A binder at this site has to cover a small patch of exposed aliphatic side chains while accommodating the lysines and glutamates around it. The surface is formed by helices and adjoining loops of a bacterial RNA polymerase sigma factor 54 DNA-binding domain-containing protein, and the binder is a 122-residue nanobody.

Target sequence: MVNKDGDEISTIEIKKTLKLIIESEDKAKPLSDIELSENLSNKGYKVARRTVSKYREQLDIPVARLRKELQ

Starting nanobody: EVQLVESGGGLVQPGGSLRLSCAASGFPFDKSAMSWVRQAPGKGLEWVADIFAIENETYYVDSVKGRFTISRDNAKKSLYLQMNSLRAEDTAVYYCARNALYREGKLYFHHRGQGTLVTVSS

Predicted starting complex, target first:
């Protein structure tokens, strides 16, 4: 009965990739939502900044300023 | 001290294969995303491939998809690039890099090795 559509599969892949990029970032200077959008685009996922913010929030990941680790 | 040491470059004919290695030390390799980047003669740096620490997810620039395979061995703290079906345009210095990410259209990394030269020529 329930079938995945192309948009659901792409969203899962984009969210996974977004999480991977954030986990790999330099926490002294975390990536902004604009920079996250840039890196997703370079990996083949063209998503607008607004969509990145939405997905980040759905993943319970805070904004760059709140991810920053002072050294 | 962080060290990344590439090896395995050389002269190879078009259609041939090479395997590059990168020995890493001085950082938590098993927790780090790793990349291969390359610089062709007279050109800027080009990202080639990534392998992430979680689930070994890999990504490739379109020009190498199906020909290159990135891999890692966390126990040996080593990164590899298997290059098959090599073409003249693959000629470059290849660098092992930690956390290669774009900011404002340019590649940035925490650390990069000294590189290993790959020449594909008849």
């Amino acid at each position: 009965m329930v079938n995945k559509d192309g948009d659901e599969i792409s969203t899962i892949e984009i969210k996974k990739t977004l999480k991977l990029i954030i986990e790999s970032e330099d926490k002294a200077k975390p990536l902004s939502d604009i920079e996250l959008s840039e890196n997703l685009s370079n990996k083949g996922y063209k998503v607008a900044r607004r969509t990145v913010s939405k997905y980040r929030e759905q993943l319970d990941i805070p904004v760059a300023r709140l991810r920053k680790e002072l050294q | 001290e962080v060290q990344l040491v590439e090896s395995g470059g050389g002269l190879v004919q078009p259609g041939g294969s090479l395997r590059l290695s990168c020995a890493a030390s001085g950082f938590p390799f098993d927790k780090s995303a790793m990349s291969w980047v390359r610089q062709a003669p007279g050109k800027g740096l080009e990202w080639v491939a990534d392998i992430f620490a979680i689930e070994n997810e890999t990504y490739y620039v379109d020009s190498v998809k199906g020909r290159f395979t990135i891999s890692r061995d966390n126990a040996k703290k080593s990164l590899y690039l298997q290059m098959n079906s090599l073409r003249a345009e693959d000629t470059a210095v290849y660098y092992c890099a930690r956390n290669a990410l774009y900011r404002e259209g340019k590649l940035y990394f925490h650390h990069r090795g000294q590189g290993t030269l790959v020449t594909v020529s008849s």

All structures and changes in binding described here are predictions, not measurements. Numbering is sequential along each chain and follows no antibody scheme. Every replacement is in the nanobody, and each variant is built on and compared with the running best, initially the starting design.

The predicted consequence of F to I at position 52 is greatly weakened binding. In CDR2, F52 lies against target L20, I21 and S24, whereas the isoleucine variant has no reliable placement on the target. Hydrophobicity alone seems insufficient to replace the flat ring.

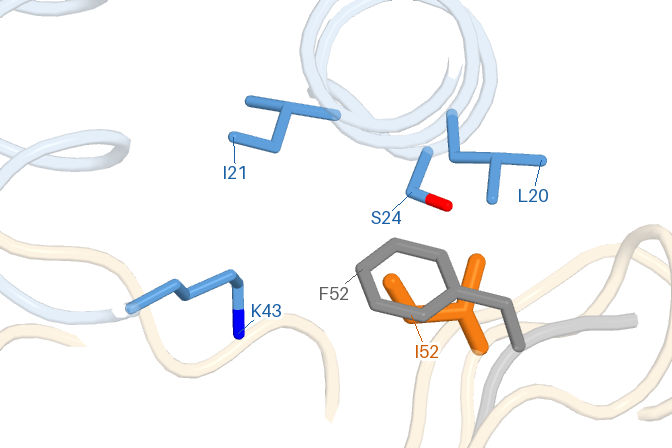
F to I at position 52 near target L20, I21, S24 and K43, with the old side chain gray, the new one orange and target residues blue. Dashes in these pictures mark polar contacts in a single prediction; a bond that most other predictions lack is treated as absent in the text.

When E to L at position 57 and R to H at position 103 are introduced, the modelled complex is weaker. Salt bridges disappear from CDR2 position 57 to target K16 and from CDR3 position 103 to target E35, and binder F52 leaves target S24. Lost charge pairing is a plausible cause, though either replacement could be responsible.

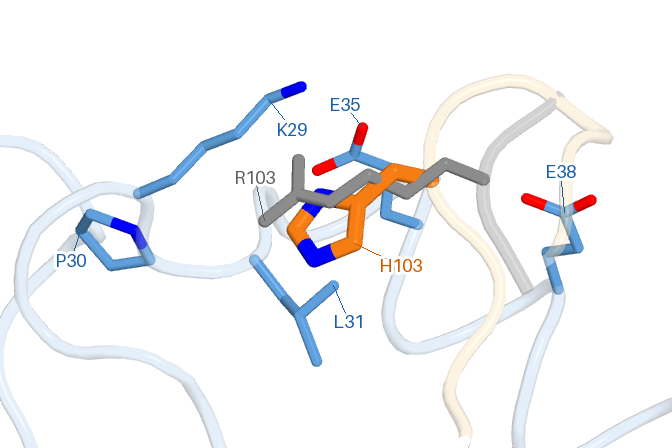
R to H at position 103, with target K29, L31 and E35.

All told, the variant with D to G at position 50 and I to V at position 54 is predicted to bind more weakly. Valine still reaches target L20, but glycine cannot keep the salt bridge from CDR2 to target K43. Binder N99 also loses its hydrogen bond to the target S24 backbone.

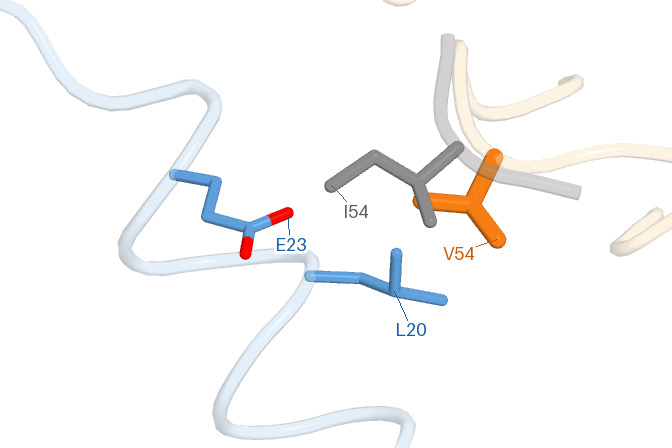
I to V at position 54, with target L20 and E23.

The computed consequence of Y to M at position 59 is essentially preserved binding. This CDR2 residue gives up its hydrogen bond to target T17 but stays against T17 and K43 and adds Y45, while binder F52 loses target I21. The hydroxyl appears dispensable if a nonpolar side chain fills the space.

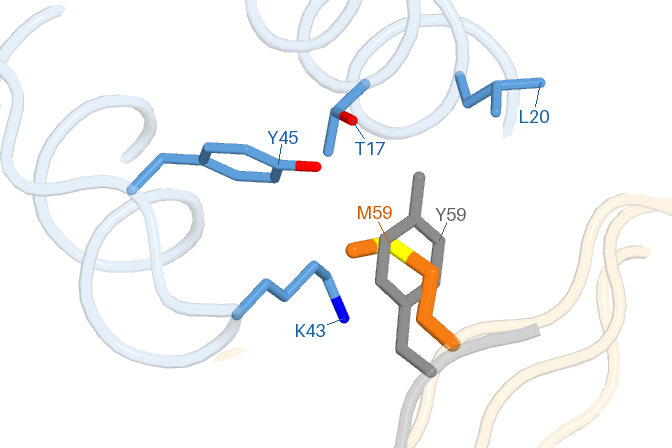
Y to M at position 59, with target T17, K43 and Y45.

When G to N at position 105 is introduced, the predicted affinity is about the same. This CDR3 position hydrogen-bonds to target E38 through its backbone, which asparagine can also do. The starting design remains the running best.

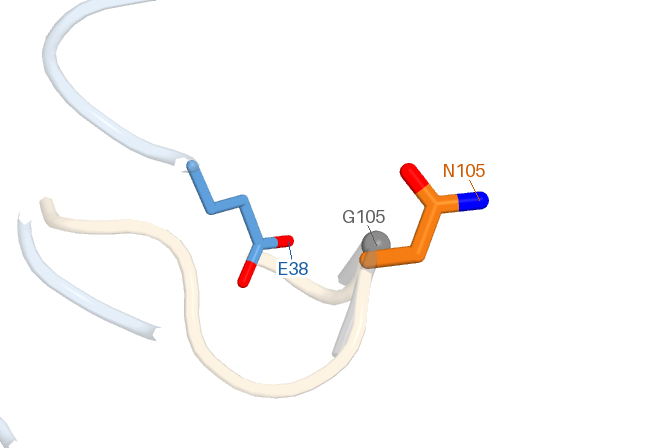
G to N at position 105, with target E38.

Overall, the variant with I to H at position 54 and Y to K at position 102 is expected to bind more weakly. Histidine keeps target L20, and the CDR3 lysine keeps the tyrosine's contacts with target E38, N39 and N42. Framework W47 even gains target N42, so the contacts do not explain the decline.

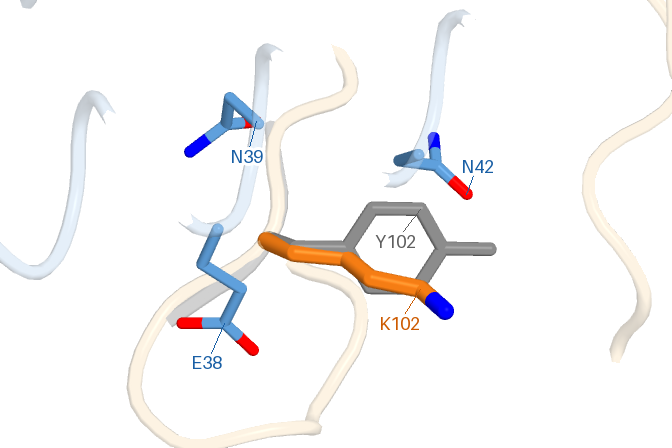
Y to K at position 102, with target E38, N39 and N42.

The predicted consequence of E to R at position 57 with L to Y at position 101 is strengthened binding. Position 57 trades its salt bridge with target K16 for one with E13, staying on L20 despite the nearby positive charge of K16. In CDR3, position 101 shifts from target E25 and N39 to L31, which binder R103 releases. Either the new pairing or the nonpolar contact may help, and both replacements enter the running best.

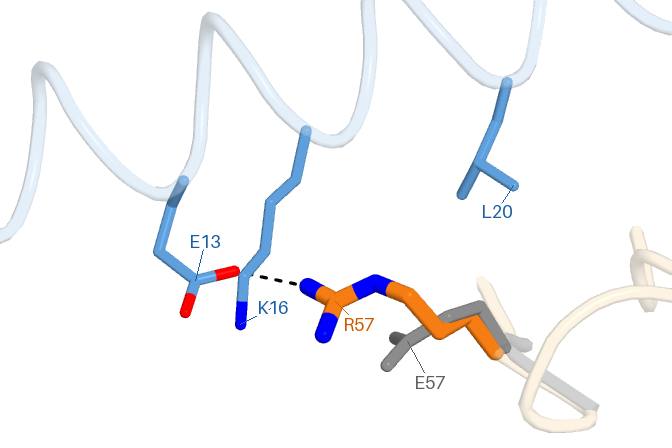
E to R at position 57, with target E13, K16 and L20.

When F to L at position 52 and I to G at position 54 are introduced, the computed complex is far weaker. Both original side chains cover target L20, with F52 also touching target I21 and K43. No dependable binding geometry emerges, perhaps because too little remains to cover the aliphatic patch.

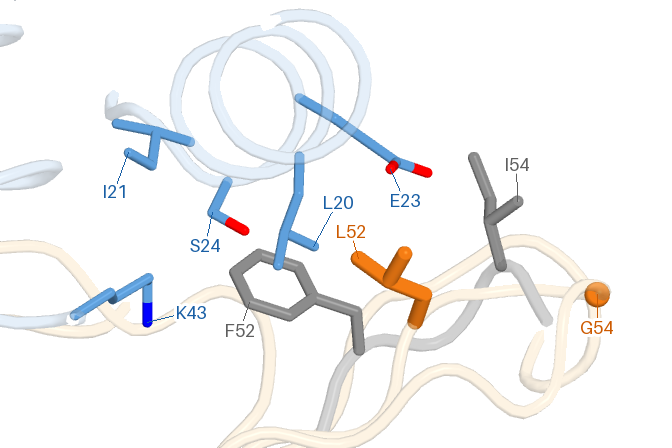
F to L at position 52 and I to G at position 54, with target L20, I21 and K43.

All told, the variant with Y to K at position 102 and R to Y at position 103 is predicted to bind far more weakly. Its position on the target is uncertain. Tyrosine cannot reproduce the arginine's salt bridge to target E35, and losing the ring against target E38 and N42 may add to the cost.

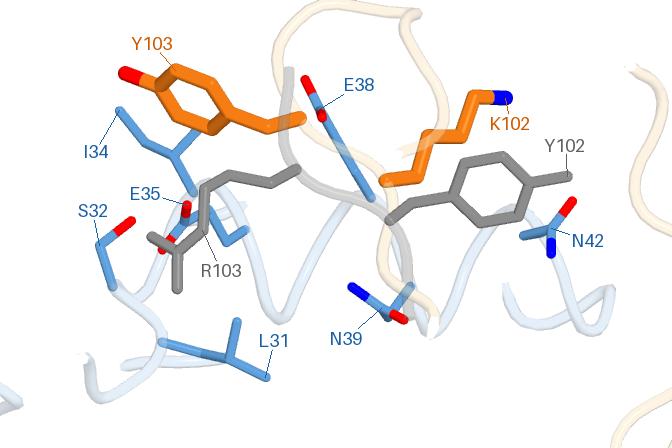
Y to K at position 102 and R to Y at position 103, with target E35, E38 and N42.

The modelled consequence of Y to L at position 102 with E to R at position 104 is weakened binding. Leucine retains the tyrosine's partners, and arginine keeps the backbone hydrogen bond to target E38 while removing a negative charge near target E35. Binder R103 gains a hydrogen bond to the target P30 backbone as binder N99 loses its own to S24. These mixed changes offer no clear cause.

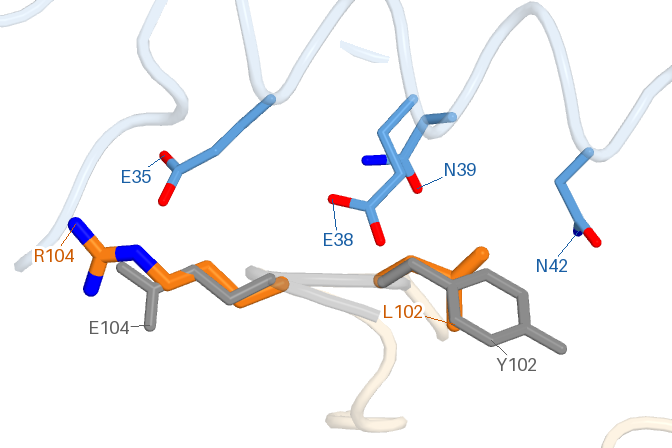
Y to L at position 102 and E to R at position 104, with target E35, E38 and N42.

When Y to Q at position 59 is introduced, the predicted complex is much weaker. Glutamine still hydrogen-bonds to target T17 and touches K43, but no longer packs against T17, and binder F52 loses target K43. Since methionine is tolerated, nonpolar contact probably matters more here than the hydrogen bond.

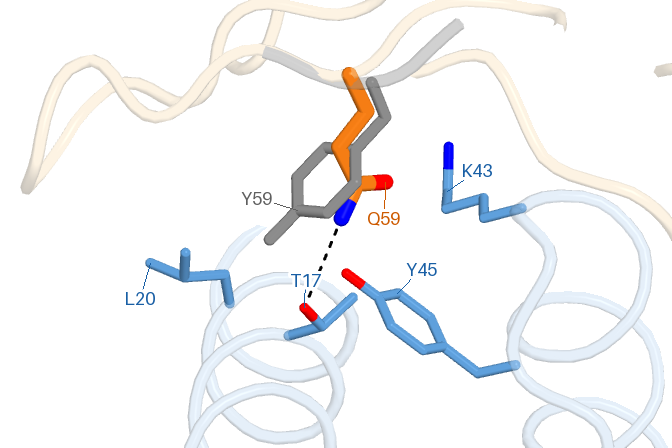
Y to Q at position 59, with target T17, K43 and Y45.

Taken as a whole, the variant with P to N at position 28 and F to M at position 52 is expected to bind far more weakly. It finds no convincing fit. Binder P28, in CDR1, has no stable target contact, so the lost ring is the likelier cause, although an effect on loop shape cannot be excluded.

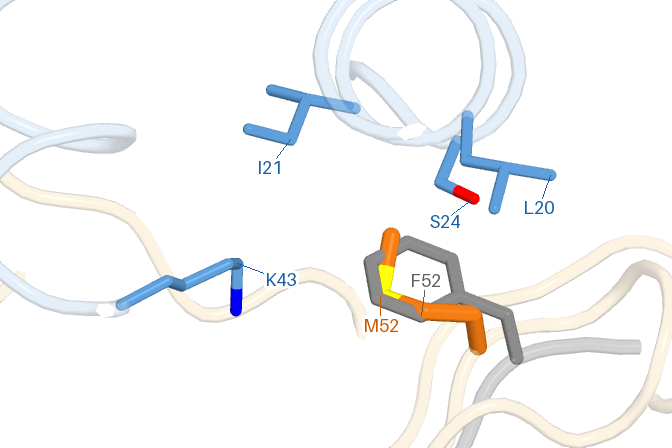
F to M at position 52, with target L20, I21 and K43.

The computed consequence of F to L at position 52 with R to W at position 103 is greatly weakened binding. The pair removes both the ring on target L20 and I21 and the charge that pairs with target E35. The resulting model is too uncertain to show new contacts.

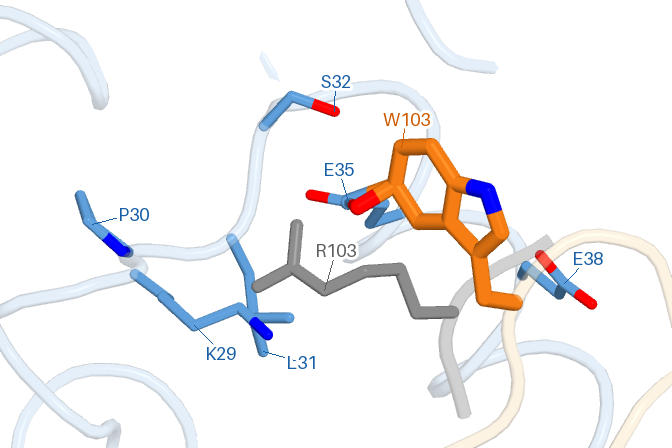
R to W at position 103, with target K29, L31 and E35.

When Y to I at position 101 is introduced, the modelled complex is tighter. Isoleucine keeps target L31 and adds N39, binder R103 regains target L31, and binder E104 no longer sits near the like charge of target E35. A compact branched side chain may let CDR3 settle better. This variant becomes the running best.

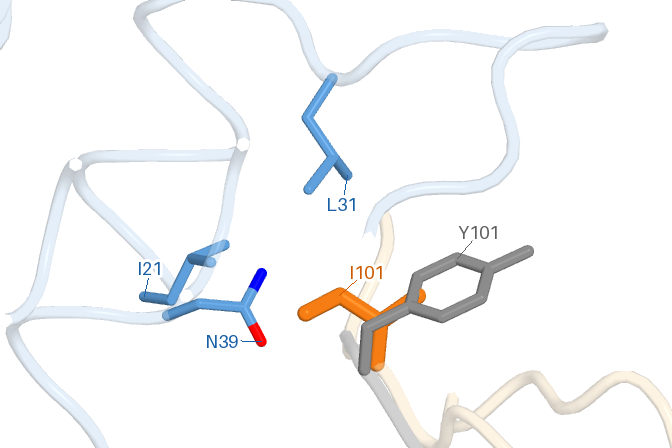
Y to I at position 101, with target I21, L31 and N39.

All told, the variant with Y to K at position 102 alone is predicted to bind far more weakly. Lysine keeps target E38, N39 and N42, while binder I101 loses N39 and binder W47 gains N42. The contacts say little about so large a drop, but the ring may supply a breadth and rigidity that lysine lacks.

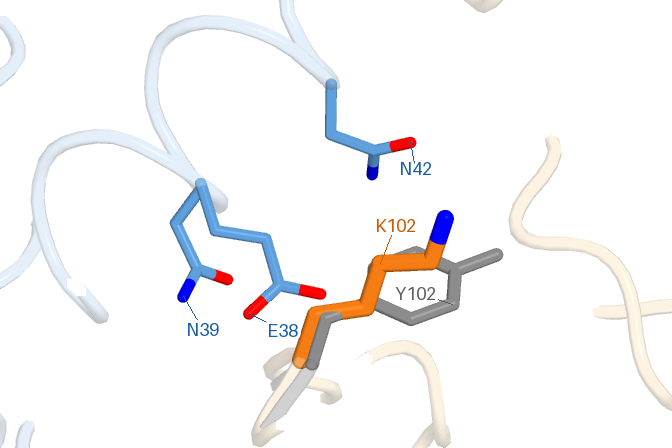
Y to K at position 102, beside target E38, N39 and N42.

The predicted consequence of F to D at position 52 is greatly weakened binding. No trustworthy arrangement replaces the ring's contacts with target L20, I21 and S24. A short carboxylate probably covers this patch poorly and is costly to strip of water.

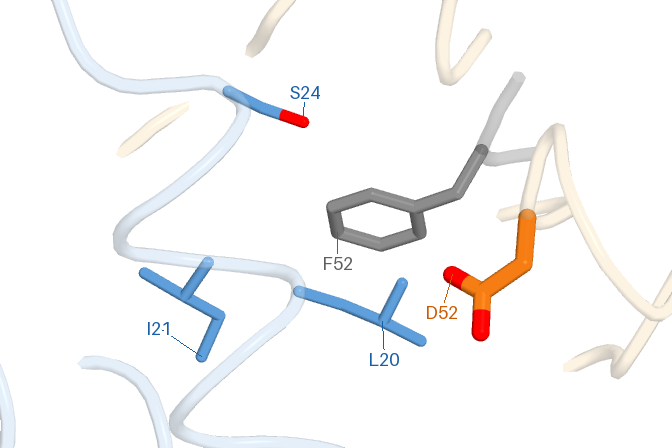
F to D at position 52, with target L20, I21 and S24.

When I to R at position 54 and Y to L at position 59 are introduced, the computed complex is tighter. Arginine stays on target L20 and adds a salt bridge to E23, while leucine rests against target T17 and K43 without the tyrosine's hydrogen bond. Binder R57 gains hydrogen bonds to target T17 and Y45, and the binder A100 backbone gains one to target K43. These gains seem to outweigh binder F52 leaving target S24 and binder R103 leaving target L31. Both replacements are kept, though neither can be credited alone.

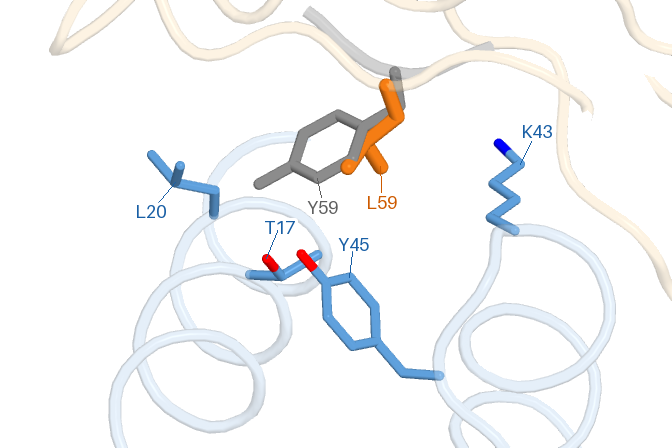
Y to L at position 59, with target T17, K43 and Y45.

The best design overall carries R54, R57, L59 and I101, and is predicted to bind far more strongly than the start, with a confidently modelled interface.

Final nanobody: EVQLVESGGGLVQPGGSLRLSCAASGFPFDKSAMSWVRQAPGKGLEWVADIFARENRTLYVDSVKGRFTISRDNAKKSLYLQMNSLRAEDTAVYYCARNAIYREGKLYFHHRGQGTLVTVSS

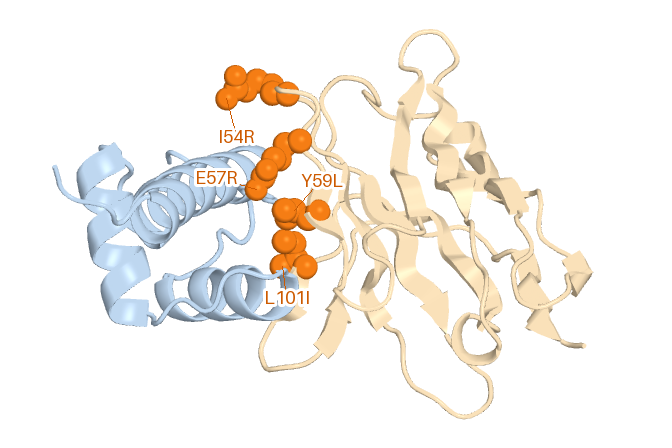
The final complex, with the target pale blue, the binder pale orange and side chains that differ from the start as orange spheres.

The predictions favor a nonpolar center in CDR2 with matched charges around it. Binder F52 covers target L20 and I21, and position 59 suits a nonpolar side chain against target T17 and K43. Around them, binder D50, R54 and E55 pair with target K43, E23 and K16 respectively, and binder R57 hydrogen-bonds to target T17 and Y45, although none of these charged residues is tested alone.

In CDR3, the predictions favor isoleucine over tyrosine at 101 against target L31 and N39, tyrosine at 102 against target E38 and N42, and, on the evidence of paired replacements, arginine at 103 beside target E35. Position 105 acts through its backbone and accepts glycine or asparagine. The changes to avoid are an aliphatic or acidic residue at 52, glutamine at 59, lysine at 102, and combinations that give up the salt bridges to target K43 or E35.